Scientist: The target's only cysteine lies in a largely helical binding site that mixes hydrophobic side chains with serines and threonines. The target is an ESX-1 secretion-associated protein from Gordonia, and our design is a three-helix minibinder of 93 residues.

The target sequence is MADAEVDPSALREYSVAVDDASGAVSRSRLPDGFHDLAACMPGSSTAYASNTSVPVLRGALDDLADYYSDLSSAVRNAAGEFEGTDDDIAAKLRGVLESK

The starting binder is MSKILKKFEEELFDLIDKFIDSKHSGKNHDRIDKLYKEIIRLMIAILKYILKELEFVIKSNGDGSGSPHKKKKELKKLIDQFEDRLDDYDKED

Co-folded model of the target and the binder:
């Protein structure tokens, strides 16, 4: 628990940066590039591999974007807890238990 | 990650443009084969980078059997397919 060394404003800035990264991953043109390559080499085994790669690469990028979006939300929620939310019970209980 | 993705995108589309120009202009076969190998190498590098990022996500979340794990398996198979194609070309040299 790093509440004493955490700045809520810094957490919010990090959350925004992570959310921006999630958006960049979602909008990546890499699958489009693999598709265009397959179109340039019709009938080759490389074209078949490139075509097969498109939905896999898109799905992988979506999974990464989902991860970063979830991380951004978790960091934003943590920032709210440090800005004096009524729900600081976990930190208080931990402190009480450990001082005994 | 977004800087690395943007760089891969720029390199990939630049190589695609060069490959199309070479085929359209009827350039010699050695140059076209060289571009083709470069494209395959870049595609492998891209797939390996995405695989590395998925492995980090799997470790971080302990996903078990989720979508990232399935995509990891599929990416490994695709990388193997592209590496086989590159090996075939290297043997012809």

How far can we trust what we see?

Colleague: The structures and outcomes all come from a structural model, so they are plausible predictions that no measurement has confirmed.

Scientist: Each variant edits the best design so far, initially the starting binder. What happens with isoleucine in place of Val57 and tryptophan in place of Leu75? The valine, on helix 2, touches the target's Tyr67, and the leucine, on helix 3, its Val56.

Colleague: Computed binding goes down sharply, so neither edit stays. Ile57 adds the target's Leu64, while Trp75 trades Val56 for the target's Ala60. The bulky ring may disturb the fit, though this pair cannot isolate the cause.

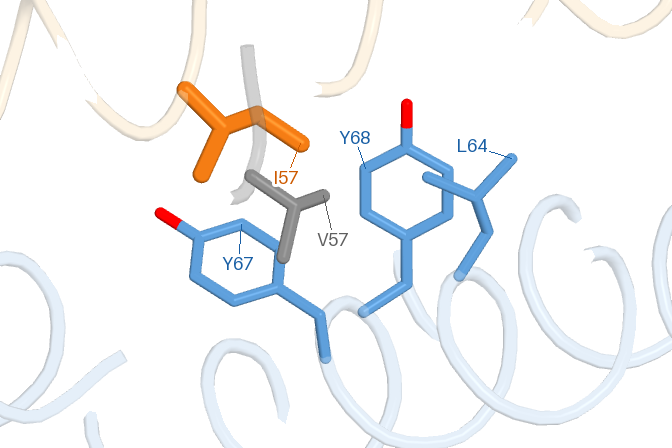
Isoleucine in place of Val57 near target Leu64, Tyr67 and Tyr68, with the old side chain gray, the new one orange and target residues blue. The close-ups each come from a single predicted structure, whose polar contacts are dashed; a bond that most other predictions lack is treated as absent in the text.

Scientist: What about serine in place of Glu9 and phenylalanine in place of Met43? Glu9, on helix 1, hydrogen-bonds to the target's Ser28 and Arg29 backbone and touches Leu30. Met43, on helix 2, meets target Phe34, Leu37 and Ser50.

Colleague: That brings a large predicted loss and is dropped. The binder cannot be placed reliably, so its new contacts are unknown. Serine may be too short for those bonds, or phenylalanine too rigid for its space.

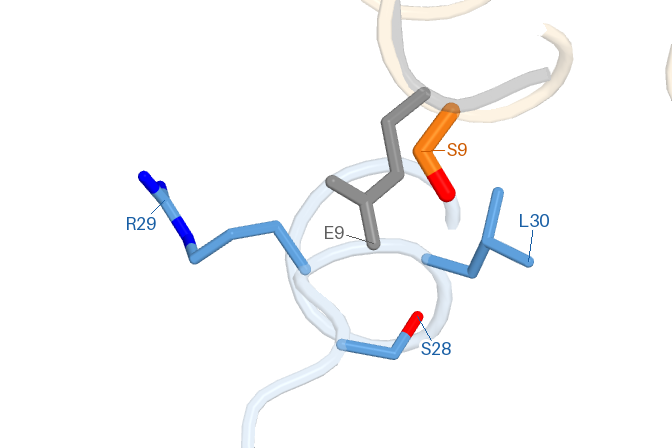
Serine in place of Glu9, overlaid on the earlier design's pose beside target Ser28, Arg29 and Leu30.

Scientist: And phenylalanine in place of Leu47 with isoleucine in place of Phe82? From helices 2 and 3, the originals touch target Phe34 and Ala49, respectively.

Colleague: Computed binding is about level, and we keep the starting design. Phe47 adds target Ser53 and Leu57, and Ile82 retains Ala49. However, the binder's Ile50 loses Leu57, so packing may simply be redistributed.

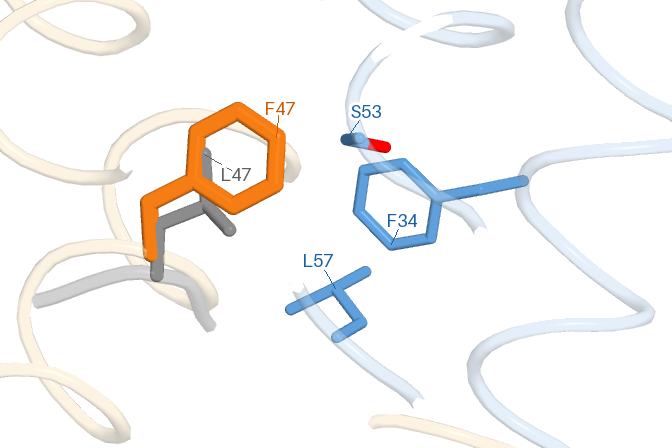
Phenylalanine in place of Leu47, with target Phe34, Ser53 and Leu57.

Scientist: Take tyrosine in place of Phe56 and methionine in place of Gln81. The helix 2 phenylalanine rests against target Tyr67, and the helix 3 glutamine just grazes target Ala49.

Colleague: There is no clear predicted gain or loss, so these are left behind. Met81 lies against target Tyr48 and Ala49, while Tyr56 has no lasting partner on the target. The effects may cancel.

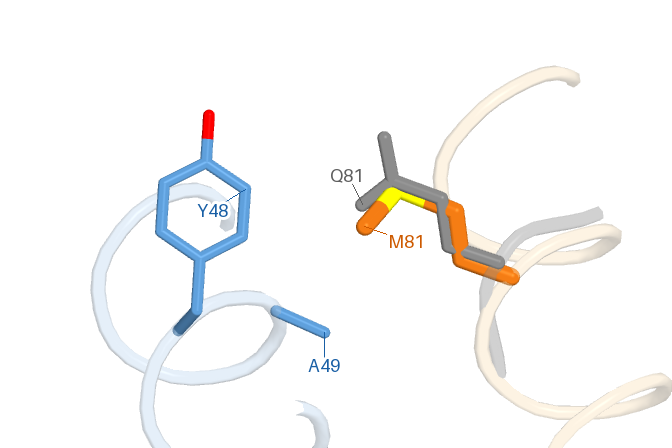
Methionine in place of Gln81, with target Tyr48 and Ala49.

Scientist: How about valine in place of Ile50 and glutamate in place of Arg85? Ile50 touches target Leu57 from helix 2, and Arg85 touches target Ser45 from helix 3.

Colleague: Computed binding goes up, and both edits enter the best design so far. Val50 keeps Leu57, while Glu85 hydrogen-bonds to target Ser45 and Thr46. A carboxylate is a good acceptor for such polar residues, which may explain the gain, but neither edit is tested alone.

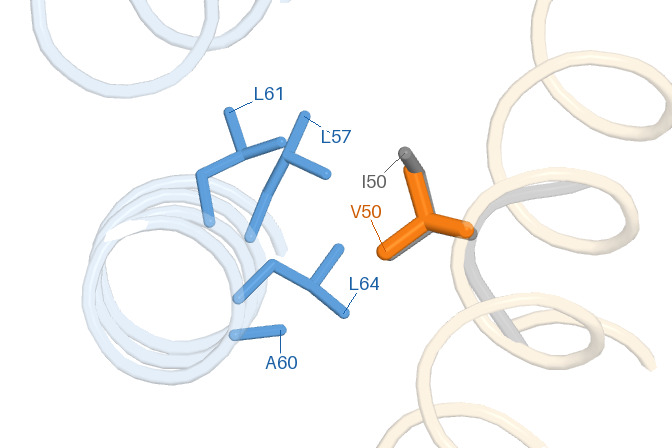
Valine in place of Ile50, with target Leu57, Ala60, Leu61 and Leu64.

Scientist: Suppose we have alanine in place of Ile16 and glutamine in place of Met43. Ile16, on helix 1, covers target Gly33 and Leu37, and Met43 now meets target Phe34 and Leu37.

Colleague: Computed binding hardly moves, and the pair is not kept. Ala16 loses Gly33, while Gln43 retains the packing and hydrogen-bonds to target Ser50. That bond might offset the lost hydrophobic surface.

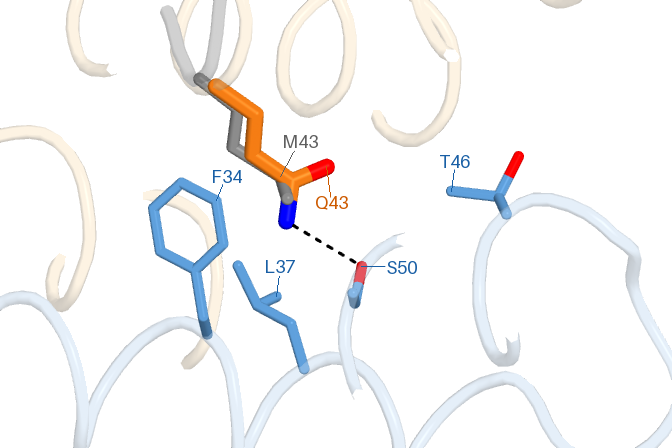
Glutamine in place of Met43, with target Phe34, Leu37, Thr46 and Ser50.

Scientist: What does serine in place of Asp93 do? That residue ends the binder's tail and has no stable contact with the target.

Colleague: It gives a predicted gain and is carried forward. Ser93 has no stable contact either. Elsewhere, the binder's Phe19 picks up target Leu37, but the contacts do not explain how a tail edit helps.

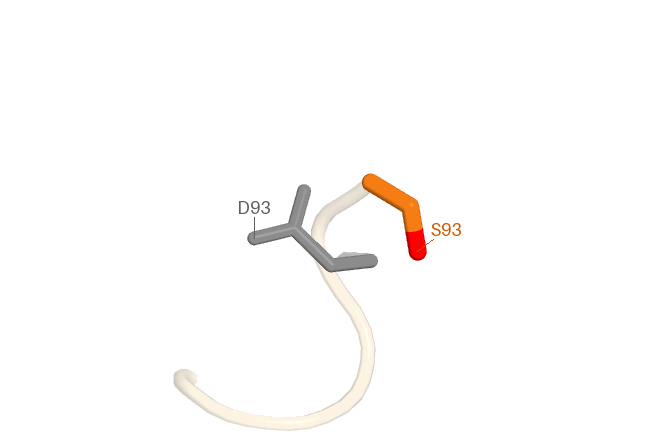
Serine in place of Asp93, with no target residue near enough to draw.

Scientist: Consider histidine in place of Tyr36 and threonine in place of Ile46, both on helix 2. Tyr36 touches target Met41 and hydrogen-bonds to Thr46, while Ile46 sits against target Leu30 and Phe34.

Colleague: Computed binding goes down, so both are discarded. The new residues keep those partners, but binder Phe8 loses target Leu30, Phe19 loses Leu37, and Lys23 loses its bond to the target's Cys40 backbone. Smaller, more polar side chains probably cover these hydrophobic patches less well.

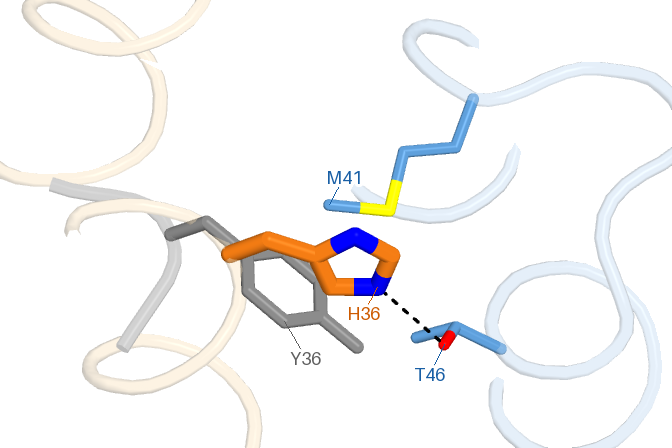
Histidine in place of Tyr36, with target Met41 and Thr46.

Scientist: And glutamate in place of Tyr36, with isoleucine in place of Val50? That removes the same ring from target Met41 and Thr46 and restores the original residue against target Leu57.

Colleague: The result is a predicted loss, so Tyr36 and Val50 stay. Glu36 keeps Met41 but loses Thr46, and Ile50 adds target Leu64. Both replacements of Tyr36 are consistent with a preference for its large aromatic side chain, although each comes with another edit.

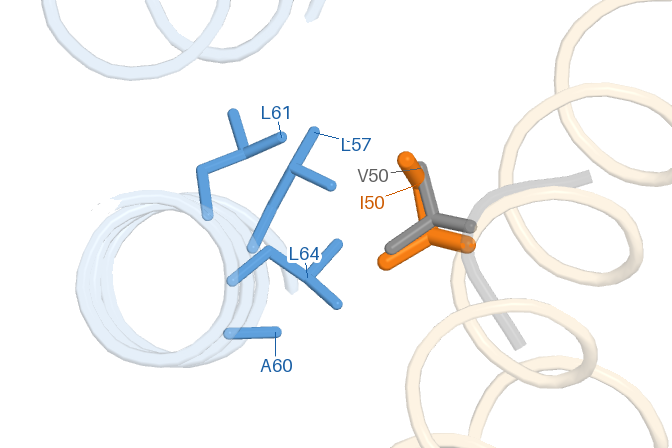
Isoleucine in place of Val50, with target Leu57, Ala60, Leu61 and Leu64.

Scientist: What about tryptophan in place of Leu75 by itself? The leucine still touches target Val56.

Colleague: Computed binding goes far down, and leucine remains. Trp75 reaches target Val56, Leu57 and Ala60, but binder Ser60 loses target Tyr67, and binder Ser67 loses its hydrogen bond to target Asp63. The ring likely pushes neighboring parts of the interface apart, which also fits the earlier tryptophan variant. Touching more residues need not mean fitting better.

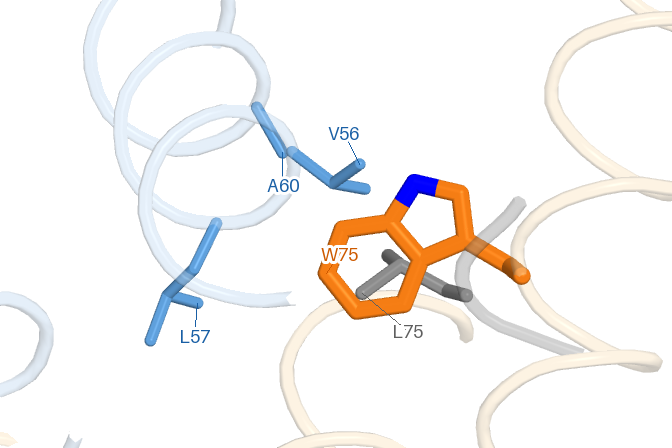
Tryptophan in place of Leu75, with target Val56, Leu57 and Ala60.

Scientist: On helix 2, what comes of tyrosine in place of Ile40 and methionine in place of Leu47? Ile40 only brushes target Leu37 and Thr46, and Leu47 meets target Phe34.

Colleague: A predicted loss follows, and neither is adopted. Tyr40 settles against Thr46 and Met47 keeps Phe34, yet binder Phe19 loses target Leu37 and Cys40, and binder Phe82 loses target Ser50. Added bulk at the margin may unseat these rings, though the methionine could contribute.

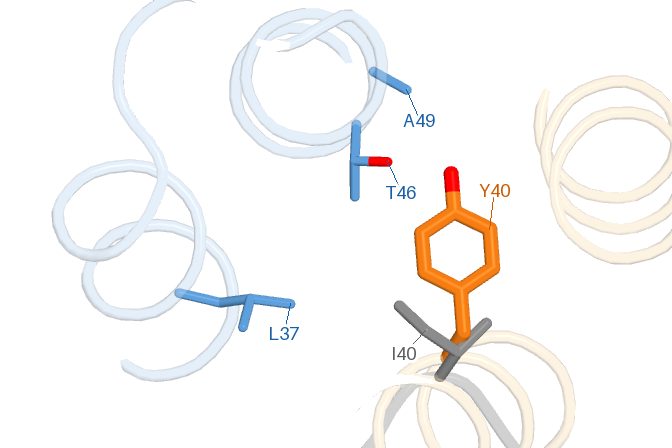
Tyrosine in place of Ile40, with target Leu37, Thr46 and Ala49.

Scientist: Take tyrosine in place of Ser2 and phenylalanine in place of Leu78. Ser2, on helix 1, skims target Ala24, while Leu78, on helix 3, lies against target Thr52, Ser53 and Val56.

Colleague: The predicted loss is large, so both are dropped. Tyr2 rests on Ala24 and Phe78 keeps the leucine's partners, but binder Ser67 and Pro68 lose target Asp63. Crowding along helix 3 is plausible, although Tyr2 cannot be ruled out.

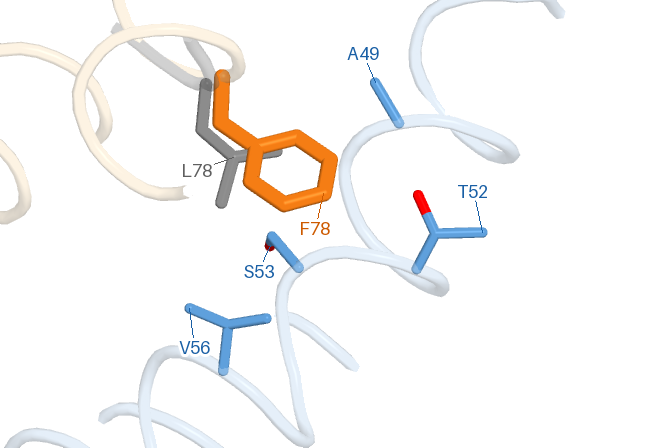
Phenylalanine in place of Leu78, with target Ala49, Thr52, Ser53 and Val56.

Scientist: How about glutamate in place of Lys23 and proline in place of Val57? Lys23, on helix 1, hydrogen-bonds to the target's Cys40 backbone, and Val57 now touches target Leu64 and Tyr67.

Colleague: Computed binding goes down steeply, leaving the best design so far unchanged. Glu23 has no persistent target contact, and Pro57 keeps only Tyr67. Glutamate cannot donate a hydrogen bond as lysine does, and proline tends to disrupt helices, so either could be responsible.

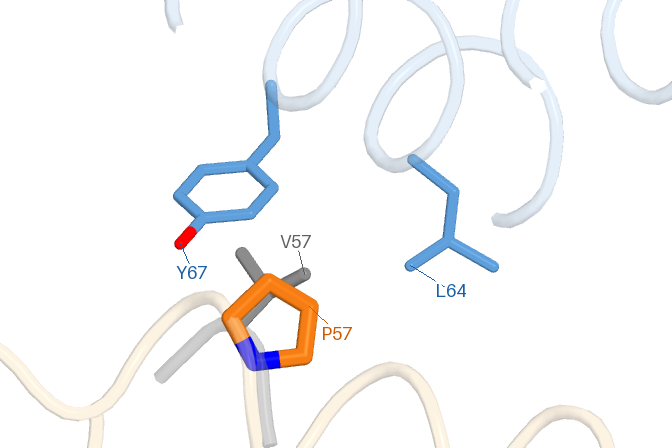
Proline in place of Val57, with target Leu64 and Tyr67.

Scientist: And glycine in place of Glu53? This helix 2 glutamate lies against target Leu64 and hydrogen-bonds to target Tyr68.

Colleague: That is a predicted loss, so glutamate stays. Gly53 scarcely reaches Leu64, and the bond disappears. The side chain probably supplies both packing and a polar anchor, and glycine may also loosen the helix.

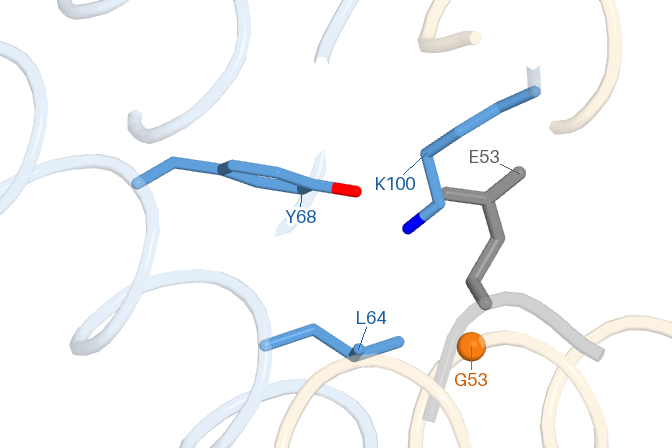
Glycine in place of Glu53, with target Leu64, Tyr68 and Lys100.

Scientist: What happens with alanine in place of Phe19? From helix 1, the ring spans target Leu37, Cys40 and Met41.

Colleague: Computed binding goes down a long way, and the edit is rejected. Ala19 reaches only Cys40, and binder Tyr36 loses its packing and hydrogen bond with target Thr46. The ring seems both to cover a hydrophobic patch and to support the tyrosine.

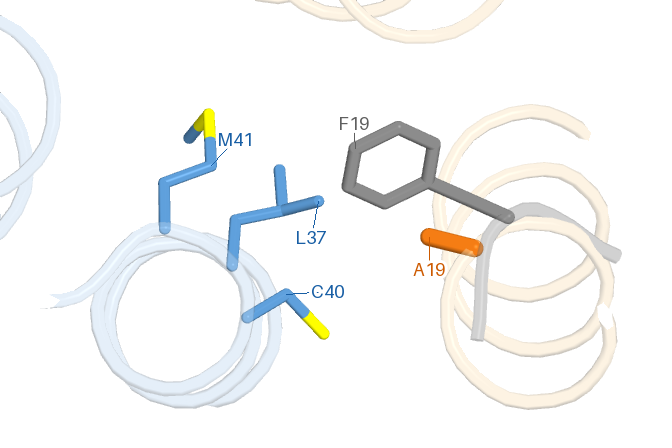
Alanine in place of Phe19, with target Leu37, Cys40 and Met41.

Scientist: And tyrosine in place of Glu9? The glutamate still lies along target Ser28, Arg29 and Leu30, bonding to the serine and the arginine's backbone.

Colleague: There is a large predicted loss, so Glu9 is retained. Tyr9 touches Arg29 and Leu30 but makes neither hydrogen bond. This suggests the site needs glutamate's reach and carboxylate, which is also consistent with the serine variant.

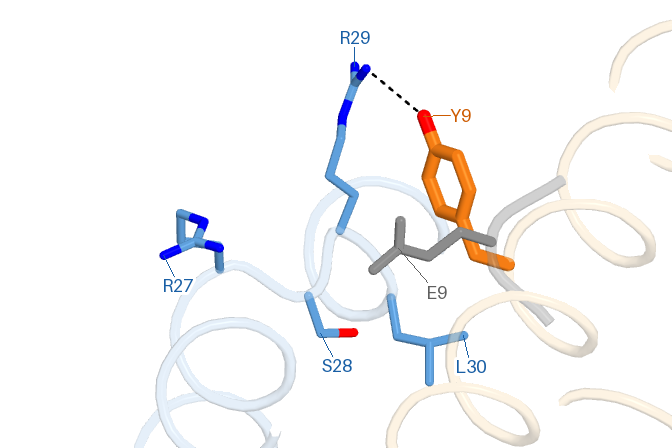
Tyrosine in place of Glu9, with target Arg27, Ser28, Arg29 and Leu30.

Scientist: Which design comes out best overall?

Colleague: The one with valine in place of Ile50, glutamate in place of Arg85 and serine in place of Asp93. Its predicted gain over the start is large, and its interface is modelled with confidence.

Its sequence is MSKILKKFEEELFDLIDKFIDSKHSGKNHDRIDKLYKEIIRLMIAILKYVLKELEFVIKSNGDGSGSPHKKKKELKKLIDQFEDELDDYDKES

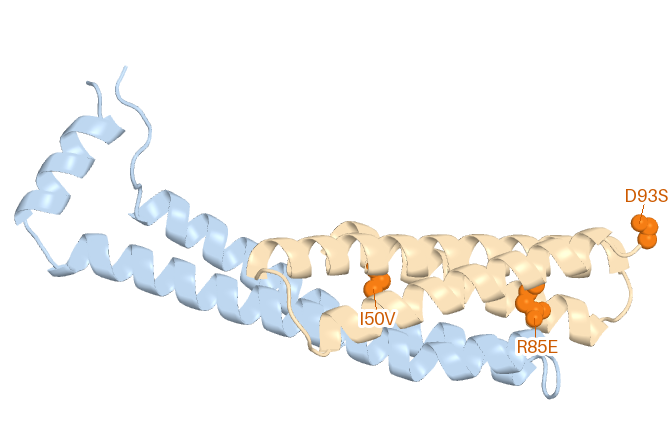
The whole final complex, with the target pale blue, the binder pale orange and side chains that differ from the start as orange spheres.

Scientist: So what does this target want from a binder?

Colleague: Judging from single edits, the predictions favor Glu9 bonding to the target's Ser28 and Arg29 backbone, the large hydrophobic Phe19 over its Leu37, Cys40 and Met41, and Glu53 reaching its Tyr68. They also favor the moderately sized Leu75 against the target's Val56, and Ser93 for reasons that remain unclear.

Paired edits point, less certainly, to Glu85 beside target Ser45 and Thr46, compact Val50 against target Leu57, aromatic Tyr36 over target Met41, and hydrophobic Ile46 against target Leu30 and Phe34. The predictions disfavor tryptophan at binder position 75 and, more tentatively, bulky rings at 40 and 78, proline within helix 2, and losing Lys23's backbone bond. Overall, they favor preserving snug packing and well-placed hydrogen bonds over adding bulk to reach more of the target.